The target is a transcription regulator PadR N-terminal domain-containing protein.

Target sequence: MMNIEEYMKTEITNKLISTPMKLLLIIGLLYEETQEWPGVSEIYTQINRNTHVWYNWQDFFLQQGLIEIKETKSAVGSTKKIVILTEKGRKIYELLKDCMDRLALIENEK

Starting minibinder sequence: DKANEELIEILEELIAFIEKLKEEAASDDENRGIVELLEQFLVNLDEYRMERLREEERERRRQ

The predicted pose of the binder on its target:
Amino acid sequence: MMNIEEYMKTEITNKLISTPMKLLLIIGLLYEETQEWPGVSEIYTQINRNTHVWYNWQDFFLQQGLIEIKETKSAVGSTKKIVILTEKGRKIYELLKDCMDRLALIENEK
Amino acid sequence: DKANEELIEILEELIAFIEKLKEEAASDDENRGIVELLEQFLVNLDEYRMERLREEERERRRQ
């Protein structure tokens, strides 16, 4: 059973996947786990709350058409930013996930 | 051994597929950043593949 935490700890992820690609992988994995697009705070949890990592790449993702950001209200009324993969973003995510799943499977067979 | 050979084969298949995707993305200047991400991923995959090949060669020479 490989959850998102386990994906982020593998040697393959750390050697092969650049920071922006790790962020796209995180967004897609959170969506598949919950069937809801994540808030930025949920992404921060996956990167040890290094918020500058997200903001270094947010504009790039928007400029390249890989994500959209929507604002909504939380249950307590505060503003929440939701990160959504676009069609392009999902294609990159699916590529990354397929690559990681195939490579991780072989490594675990050792 | 067999596991390492399977890994090299998968890496070669992934590299070829990603090169095709990069070529398709490069047809549109708006995808320049995506092409750069794919290029970096290809570099990383090829370096990993070459590392696996060198280890296979070293093991073969030990026998």

All structures and effects described here are computed predictions, and none has been measured in the laboratory.

The first variant combines Leu7Met, Leu11Phe and Leu37Ile and is predicted to bind more weakly than the starting design. In the binder's first helix, Met7 and Phe11 retain contact with target Ile106 and Leu103, respectively. In its second helix, Ile37 keeps target Phe60 but exchanges Pro20 for Met21. Aromatic bulk or altered branching may fit less well, and the starting design is retained.

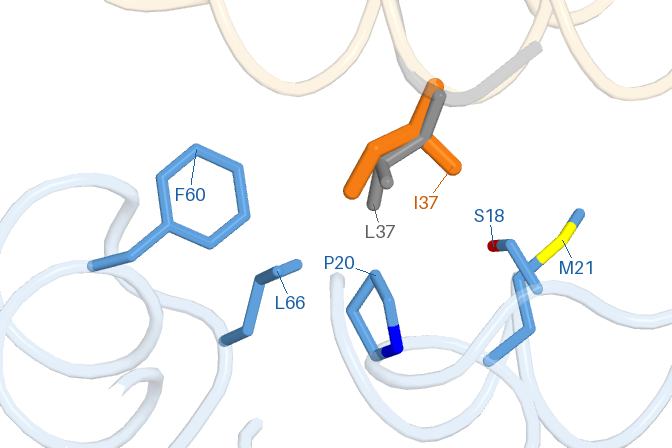
Leu37Ile near target Pro20, Met21 and Phe60, with the old side chain gray, the new one orange and target residues blue. Each close-up shows one of several predicted models, with close polar atoms joined by dashes; the text counts only contacts that most of the models share.

Leu7Met alone leaves predicted binding essentially unchanged and is not kept. The flexible methionine reaches target Leu103 as well as Ile106, without evident benefit. The earlier loss therefore probably involves Phe11, Ile37 or both.

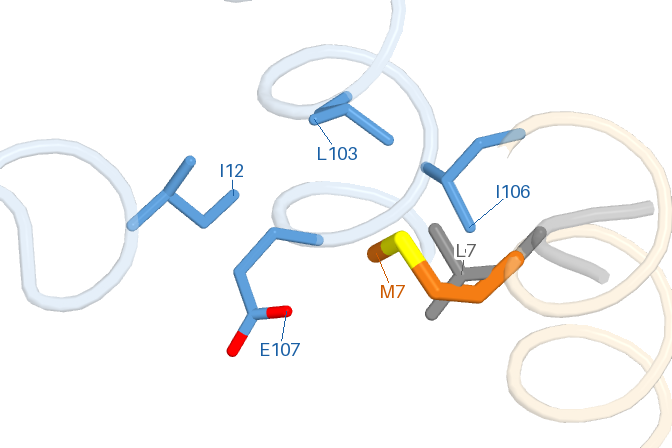
Leu7Met with target Ile12, Leu103, Ile106 and Glu107.

Pairing Leu7Met with Leu38Tyr gives a variant predicted to bind more tightly. Leu38, in the second helix, only grazes target Met21, Ile92 and Leu95, whereas tyrosine rests against Leu95. Binder Leu37 also gains target Met21, and binder Phe41 gains Leu95. Since Met7 alone is neutral, the ring probably helps by filling out this hydrophobic patch. This becomes the best design so far.

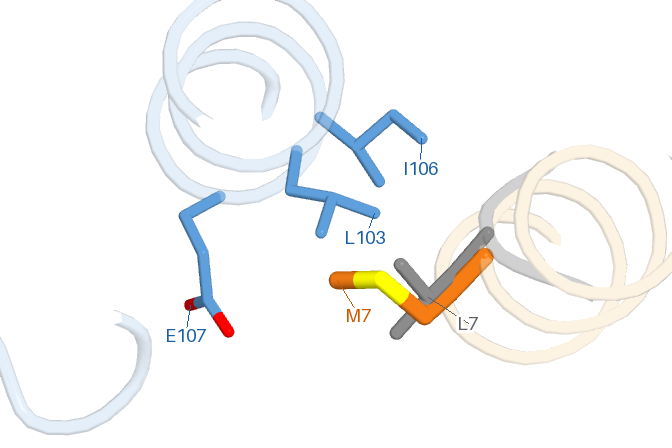
Leu7Met with target Leu103, Ile106 and Glu107.

With Ala3Trp, Leu11Val and Glu13Ala, all in the first helix, the binder is predicted to bind much more weakly. Trp3 gains a hydrogen bond to the backbone of target Ile106 and lies against Ile106, Glu107 and Lys110. However, the shorter Val11 hardly reaches target Leu103, Ala13 gives up the salt bridge to Arg102, and binder Ile10 also loses Arg102. These losses may outweigh the added contact near the binder's tip.

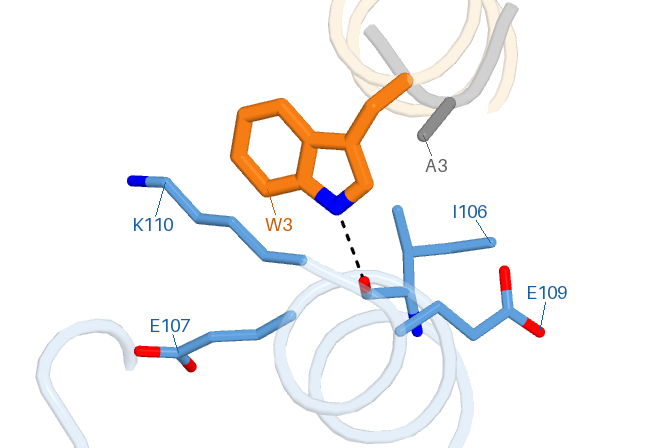
Ala3Trp with target Ile106, Glu107, Glu109 and Lys110.

Arg32Lys makes no appreciable difference to predicted binding and is not adopted. Both positively charged side chains, early in the second helix, merely brush target Gln64.

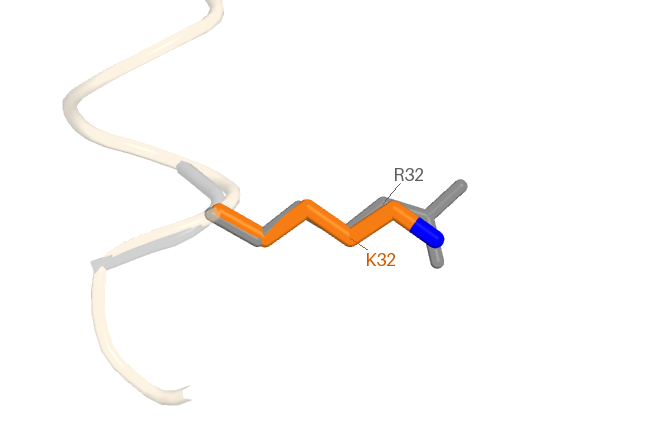
Arg32Lys, with no target residue near enough to be drawn.

The variant carrying Arg32Asn, Leu37Ile and Leu45Trp is predicted to bind far more weakly. Asn32 stays peripheral, and Ile37 keeps the leucine's partners. In the second helix, Trp45 extends beyond target Leu16 to Cys99 and Leu103. Although binder Tyr38 and Tyr48 gain hydrogen bonds, binder Leu11 and Leu14 lose target Leu103, and binder Ile10 loses Ile106. The large indole may crowd out the first helix, but its effect is not isolated.

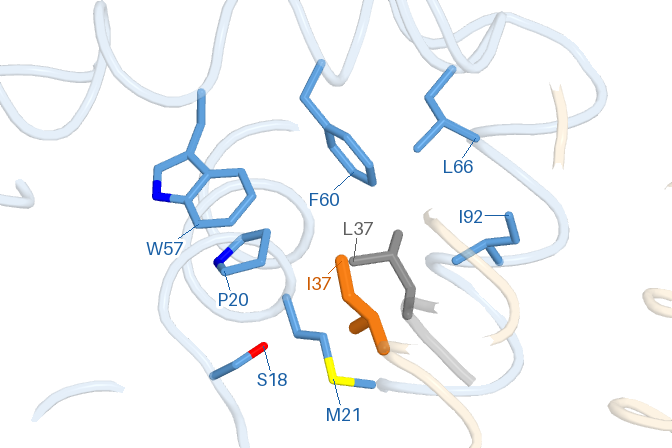
Leu37Ile with target Pro20, Met21, Trp57 and Phe60.

Tighter binding is predicted for Ile10Val, which is carried forward. Shortening this first-helix side chain by one carbon preserves contact with target Ile106 and drops that with Arg102. A smaller residue may let the helix settle more comfortably, though the contacts alone do not explain the gain.

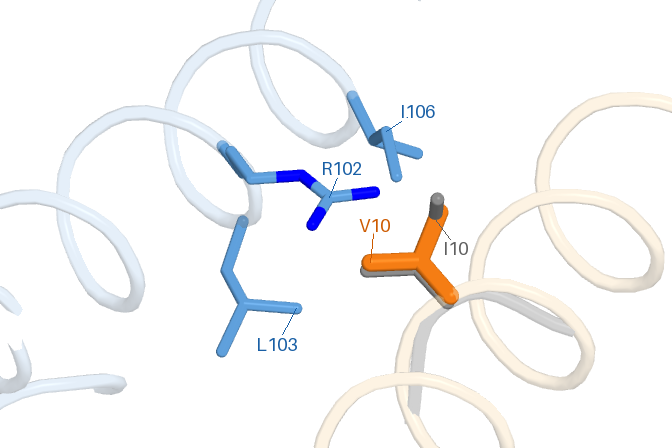
Ile10Val with target Arg102, Leu103 and Ile106.

Leu11Ile together with Gln40Leu is predicted to weaken binding sharply. Ile11 still meets target Leu103, and position 40, in the second helix, stays at the fringe of target Ser18. Elsewhere, binder Val10 gains target Leu103 and binder Ile34 gains Ile92, but Ile34 loses its backbone hydrogen bond to Gln64 and binder Leu37 loses Met21. This suggests a shifted fit that cannot be assigned to either replacement.

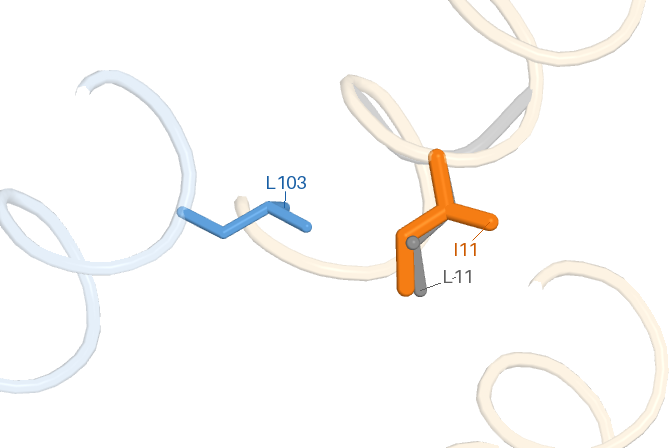
Leu11Ile with target Leu103.

Glu6Lys is predicted to bind about as tightly as the best design so far, which is retained. This first-helix position still touches target Ile106, and a like-charge approach to Glu109 becomes a salt bridge. Such pairs often contribute little when exposed to water, which may apply here.

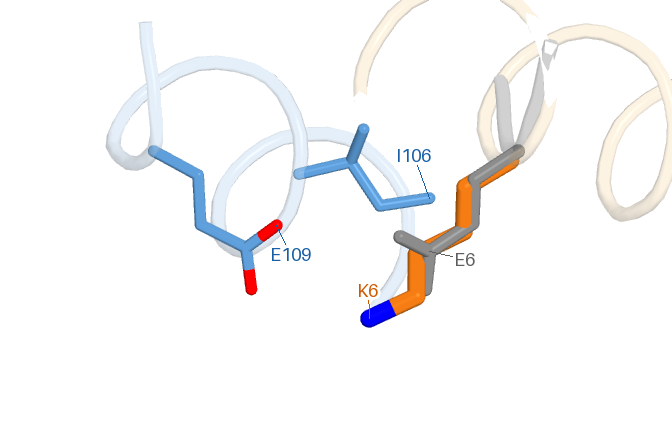
Glu6Lys with target Ile106 and Glu109.

Combining Glu6Lys, Phe17Trp and Ile18Gly yields tighter predicted binding, and all three are carried forward. In the first helix, Phe17 contacts only target Leu95, while the broader tryptophan also covers Glu94 and Asp98. Gly18 largely surrenders the isoleucine's contact with Leu95, and Lys6 forms no salt bridge here. Binder Leu21 gains target Lys91, among other shifts. Because Lys6 alone is neutral, the gain probably comes from positions 17 and 18, perhaps with glycine making room for the indole, but the two are not separated.

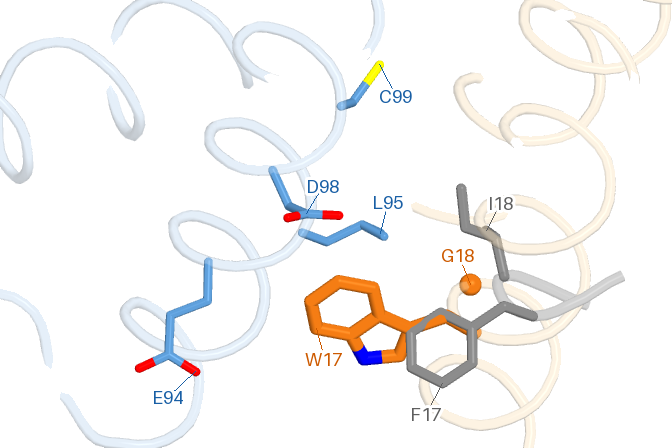
Phe17Trp and Ile18Gly with target Glu94, Leu95, Asp98 and Cys99.

A variant with Asn31Thr, Leu37Lys and Phe41Ser is predicted to bind much more weakly and cannot be placed reliably on the target. Before replacement, Asn31 in the binder's loop hydrogen-bonds to target Lys88, Leu37 lies against Pro20 and Phe60, and Phe41 nestles among Leu16, Met21, Leu95, Leu96 and Cys99. A charge and a small polar group would suit these nonpolar surfaces poorly, which is a likely explanation.

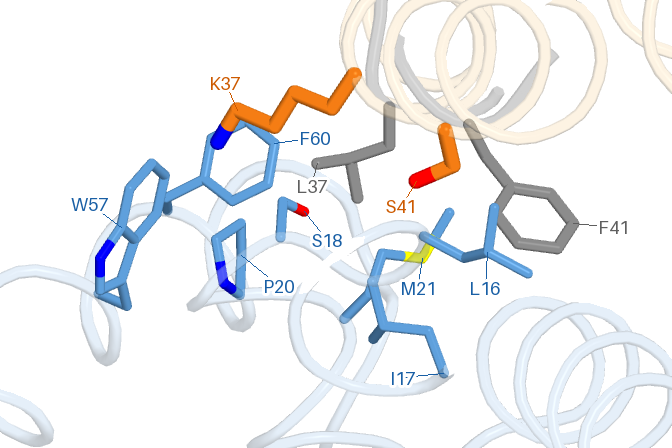
Phe41Ser and Leu37Lys overlaid on the earlier design's pose, with target Leu16, Pro20, Met21 and Phe60.

Ala3Ile with Asn31Asp has little effect on predicted binding, and neither is kept. Where alanine only skims target Ile106, Ile3 reaches Glu109 and Lys110. Asp31 converts the hydrogen bond with target Lys88 into a salt bridge, so a polar link persists.

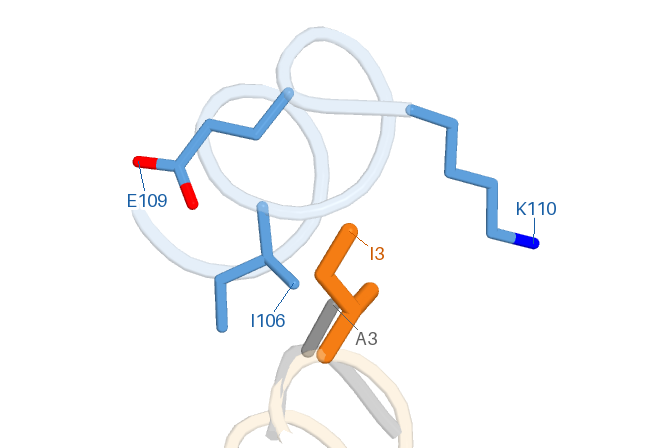
Ala3Ile with target Ile106, Glu109 and Lys110.

The second-helix replacements Phe41Tyr and Glu51Leu give a variant predicted to bind more weakly. Tyr41 keeps target Met21, Leu95 and Leu96 but loses Leu16 and Cys99, possibly because its hydroxyl is awkward in a hydrophobic pocket. Leu51 cannot replace the glutamate's salt bridge to target Lys15. Either change could be responsible, and a new bridge from binder Arg52 to target Glu107 does not compensate.

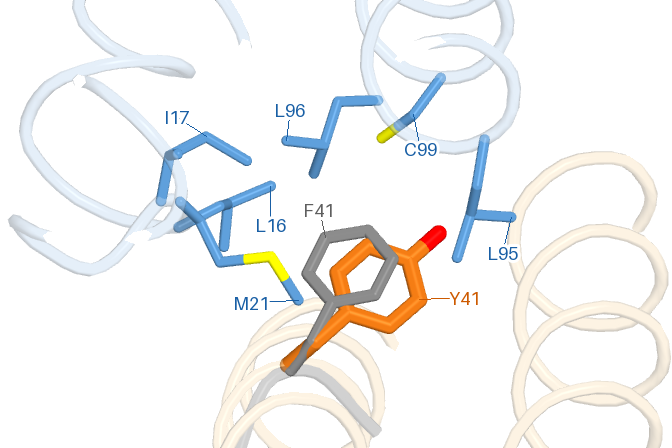
Phe41Tyr with target Leu16, Met21, Leu95, Leu96 and Cys99.

Far weaker binding is predicted for Glu13Trp with Gly33Thr, and the binding geometry becomes uncertain. Tryptophan cannot reproduce the salt bridge from Glu13 to target Arg102. Gly33, early in the second helix, hydrogen-bonds through its backbone to target Gln64, a close approach that a branched side chain might obstruct.

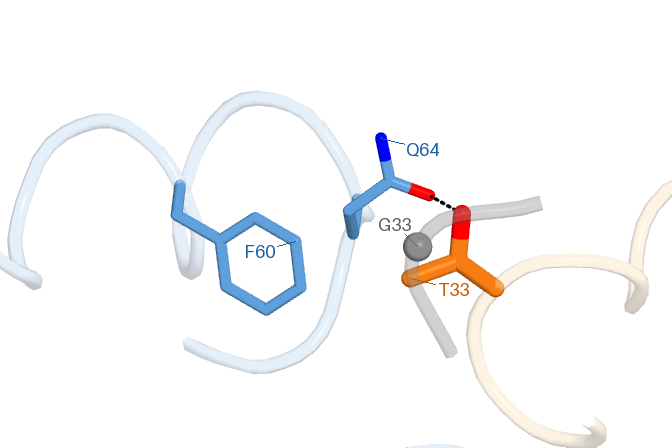
Gly33Thr with target Phe60 and Gln64.

The combination of Glu13Asp, Glu30Asn and Leu45Arg is also predicted to bind much more weakly, with no dependable model of the complex. Aspartate keeps the charge but may be too short for target Arg102. Glu30, in the loop, binds target Gln64 through its backbone, which asparagine could in principle preserve. Arg45 puts a charge where leucine meets the nonpolar target Leu16. Their separate effects are unresolved.

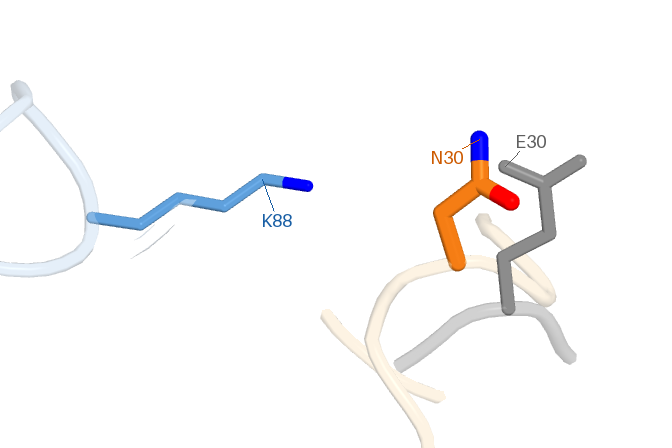
Glu30Asn with target Lys88.

Tyr38Arg alone causes a large drop in predicted binding and leaves the binder's placement in doubt. Tyrosine here lies against target Ile92 and Leu95. Arginine would bring a positive charge into this hydrophobic patch, close to target Lys91, which plausibly accounts for the loss.

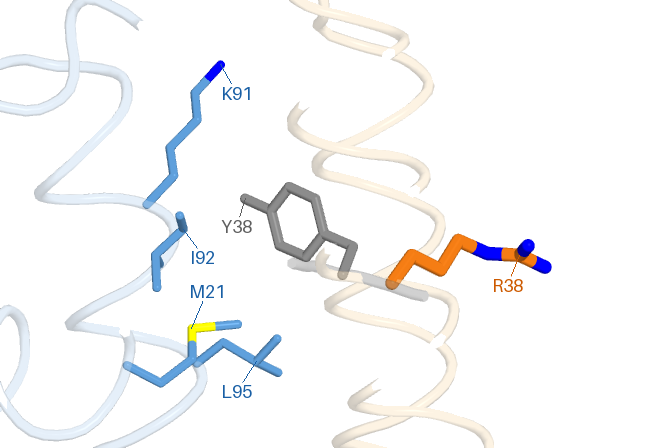
Tyr38Arg overlaid on the earlier design's pose, with target Met21, Lys91, Ile92 and Leu95.

With Ala3Ile alone, predicted binding stays about the same, and the replacement is not kept. Isoleucine again reaches target Glu109 and Lys110, charged residues that probably offer it little hydrophobic burial. This also suggests that Asn31Asp is roughly neutral.

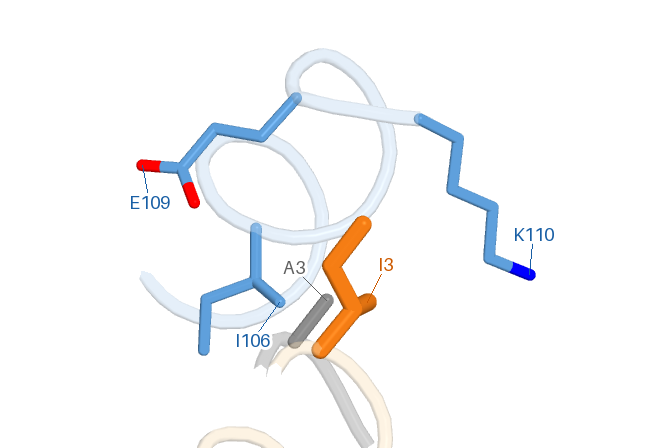
Ala3Ile with target Ile106, Glu109 and Lys110.

The best design overall carries Glu6Lys, Leu7Met, Ile10Val, Phe17Trp, Ile18Gly and Leu38Tyr. It is predicted to bind much more tightly than the starting design, and its interface is modelled with confidence.

Final sequence: DKANEKMIEVLEELIAWGEKLKEEAASDDENRGIVELYEQFLVNLDEYRMERLREEERERRRQ

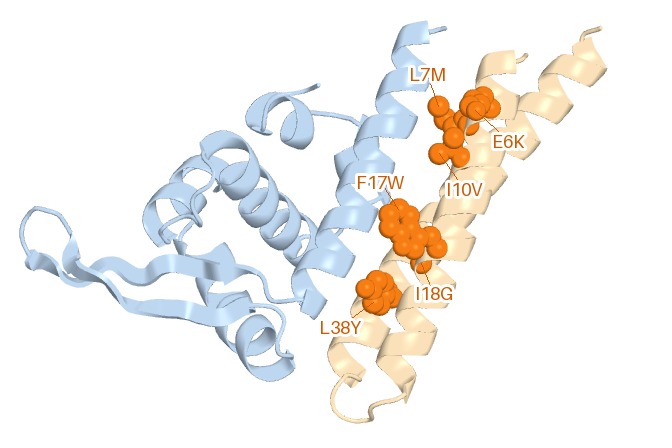
The final complex, with the target pale blue, the binder pale orange and side chains that differ from the start as orange spheres.

For this target, the predictions favor a hydrophobic core with polar links at its edges. On the binder's second helix, they favor Phe41 in the pocket between target Leu16, Met21 and Leu96, Tyr38 against Ile92 and Leu95, and leucines at 37 and 45 against Phe60 and Leu16. On the first helix, they favor the compact Val10 and Leu11 beside target Leu103, and Trp17, accompanied by Gly18, over Glu94, Leu95 and Asp98. The favored design also keeps salt bridges from binder Glu13 to target Arg102 and from binder Glu51 to target Lys15, with Gly33 and its neighbors' backbone close to target Gln64. Binder positions 3, 6, 7, 31 and 32 tolerate some change.

The clearest thing to avoid is arginine at binder position 38. The predictions also disfavor polar or charged groups at 37, 41 and 45, extra bulk at 33 or 45, and replacing Leu11, Glu13 or Glu51, although that evidence comes only from combined replacements.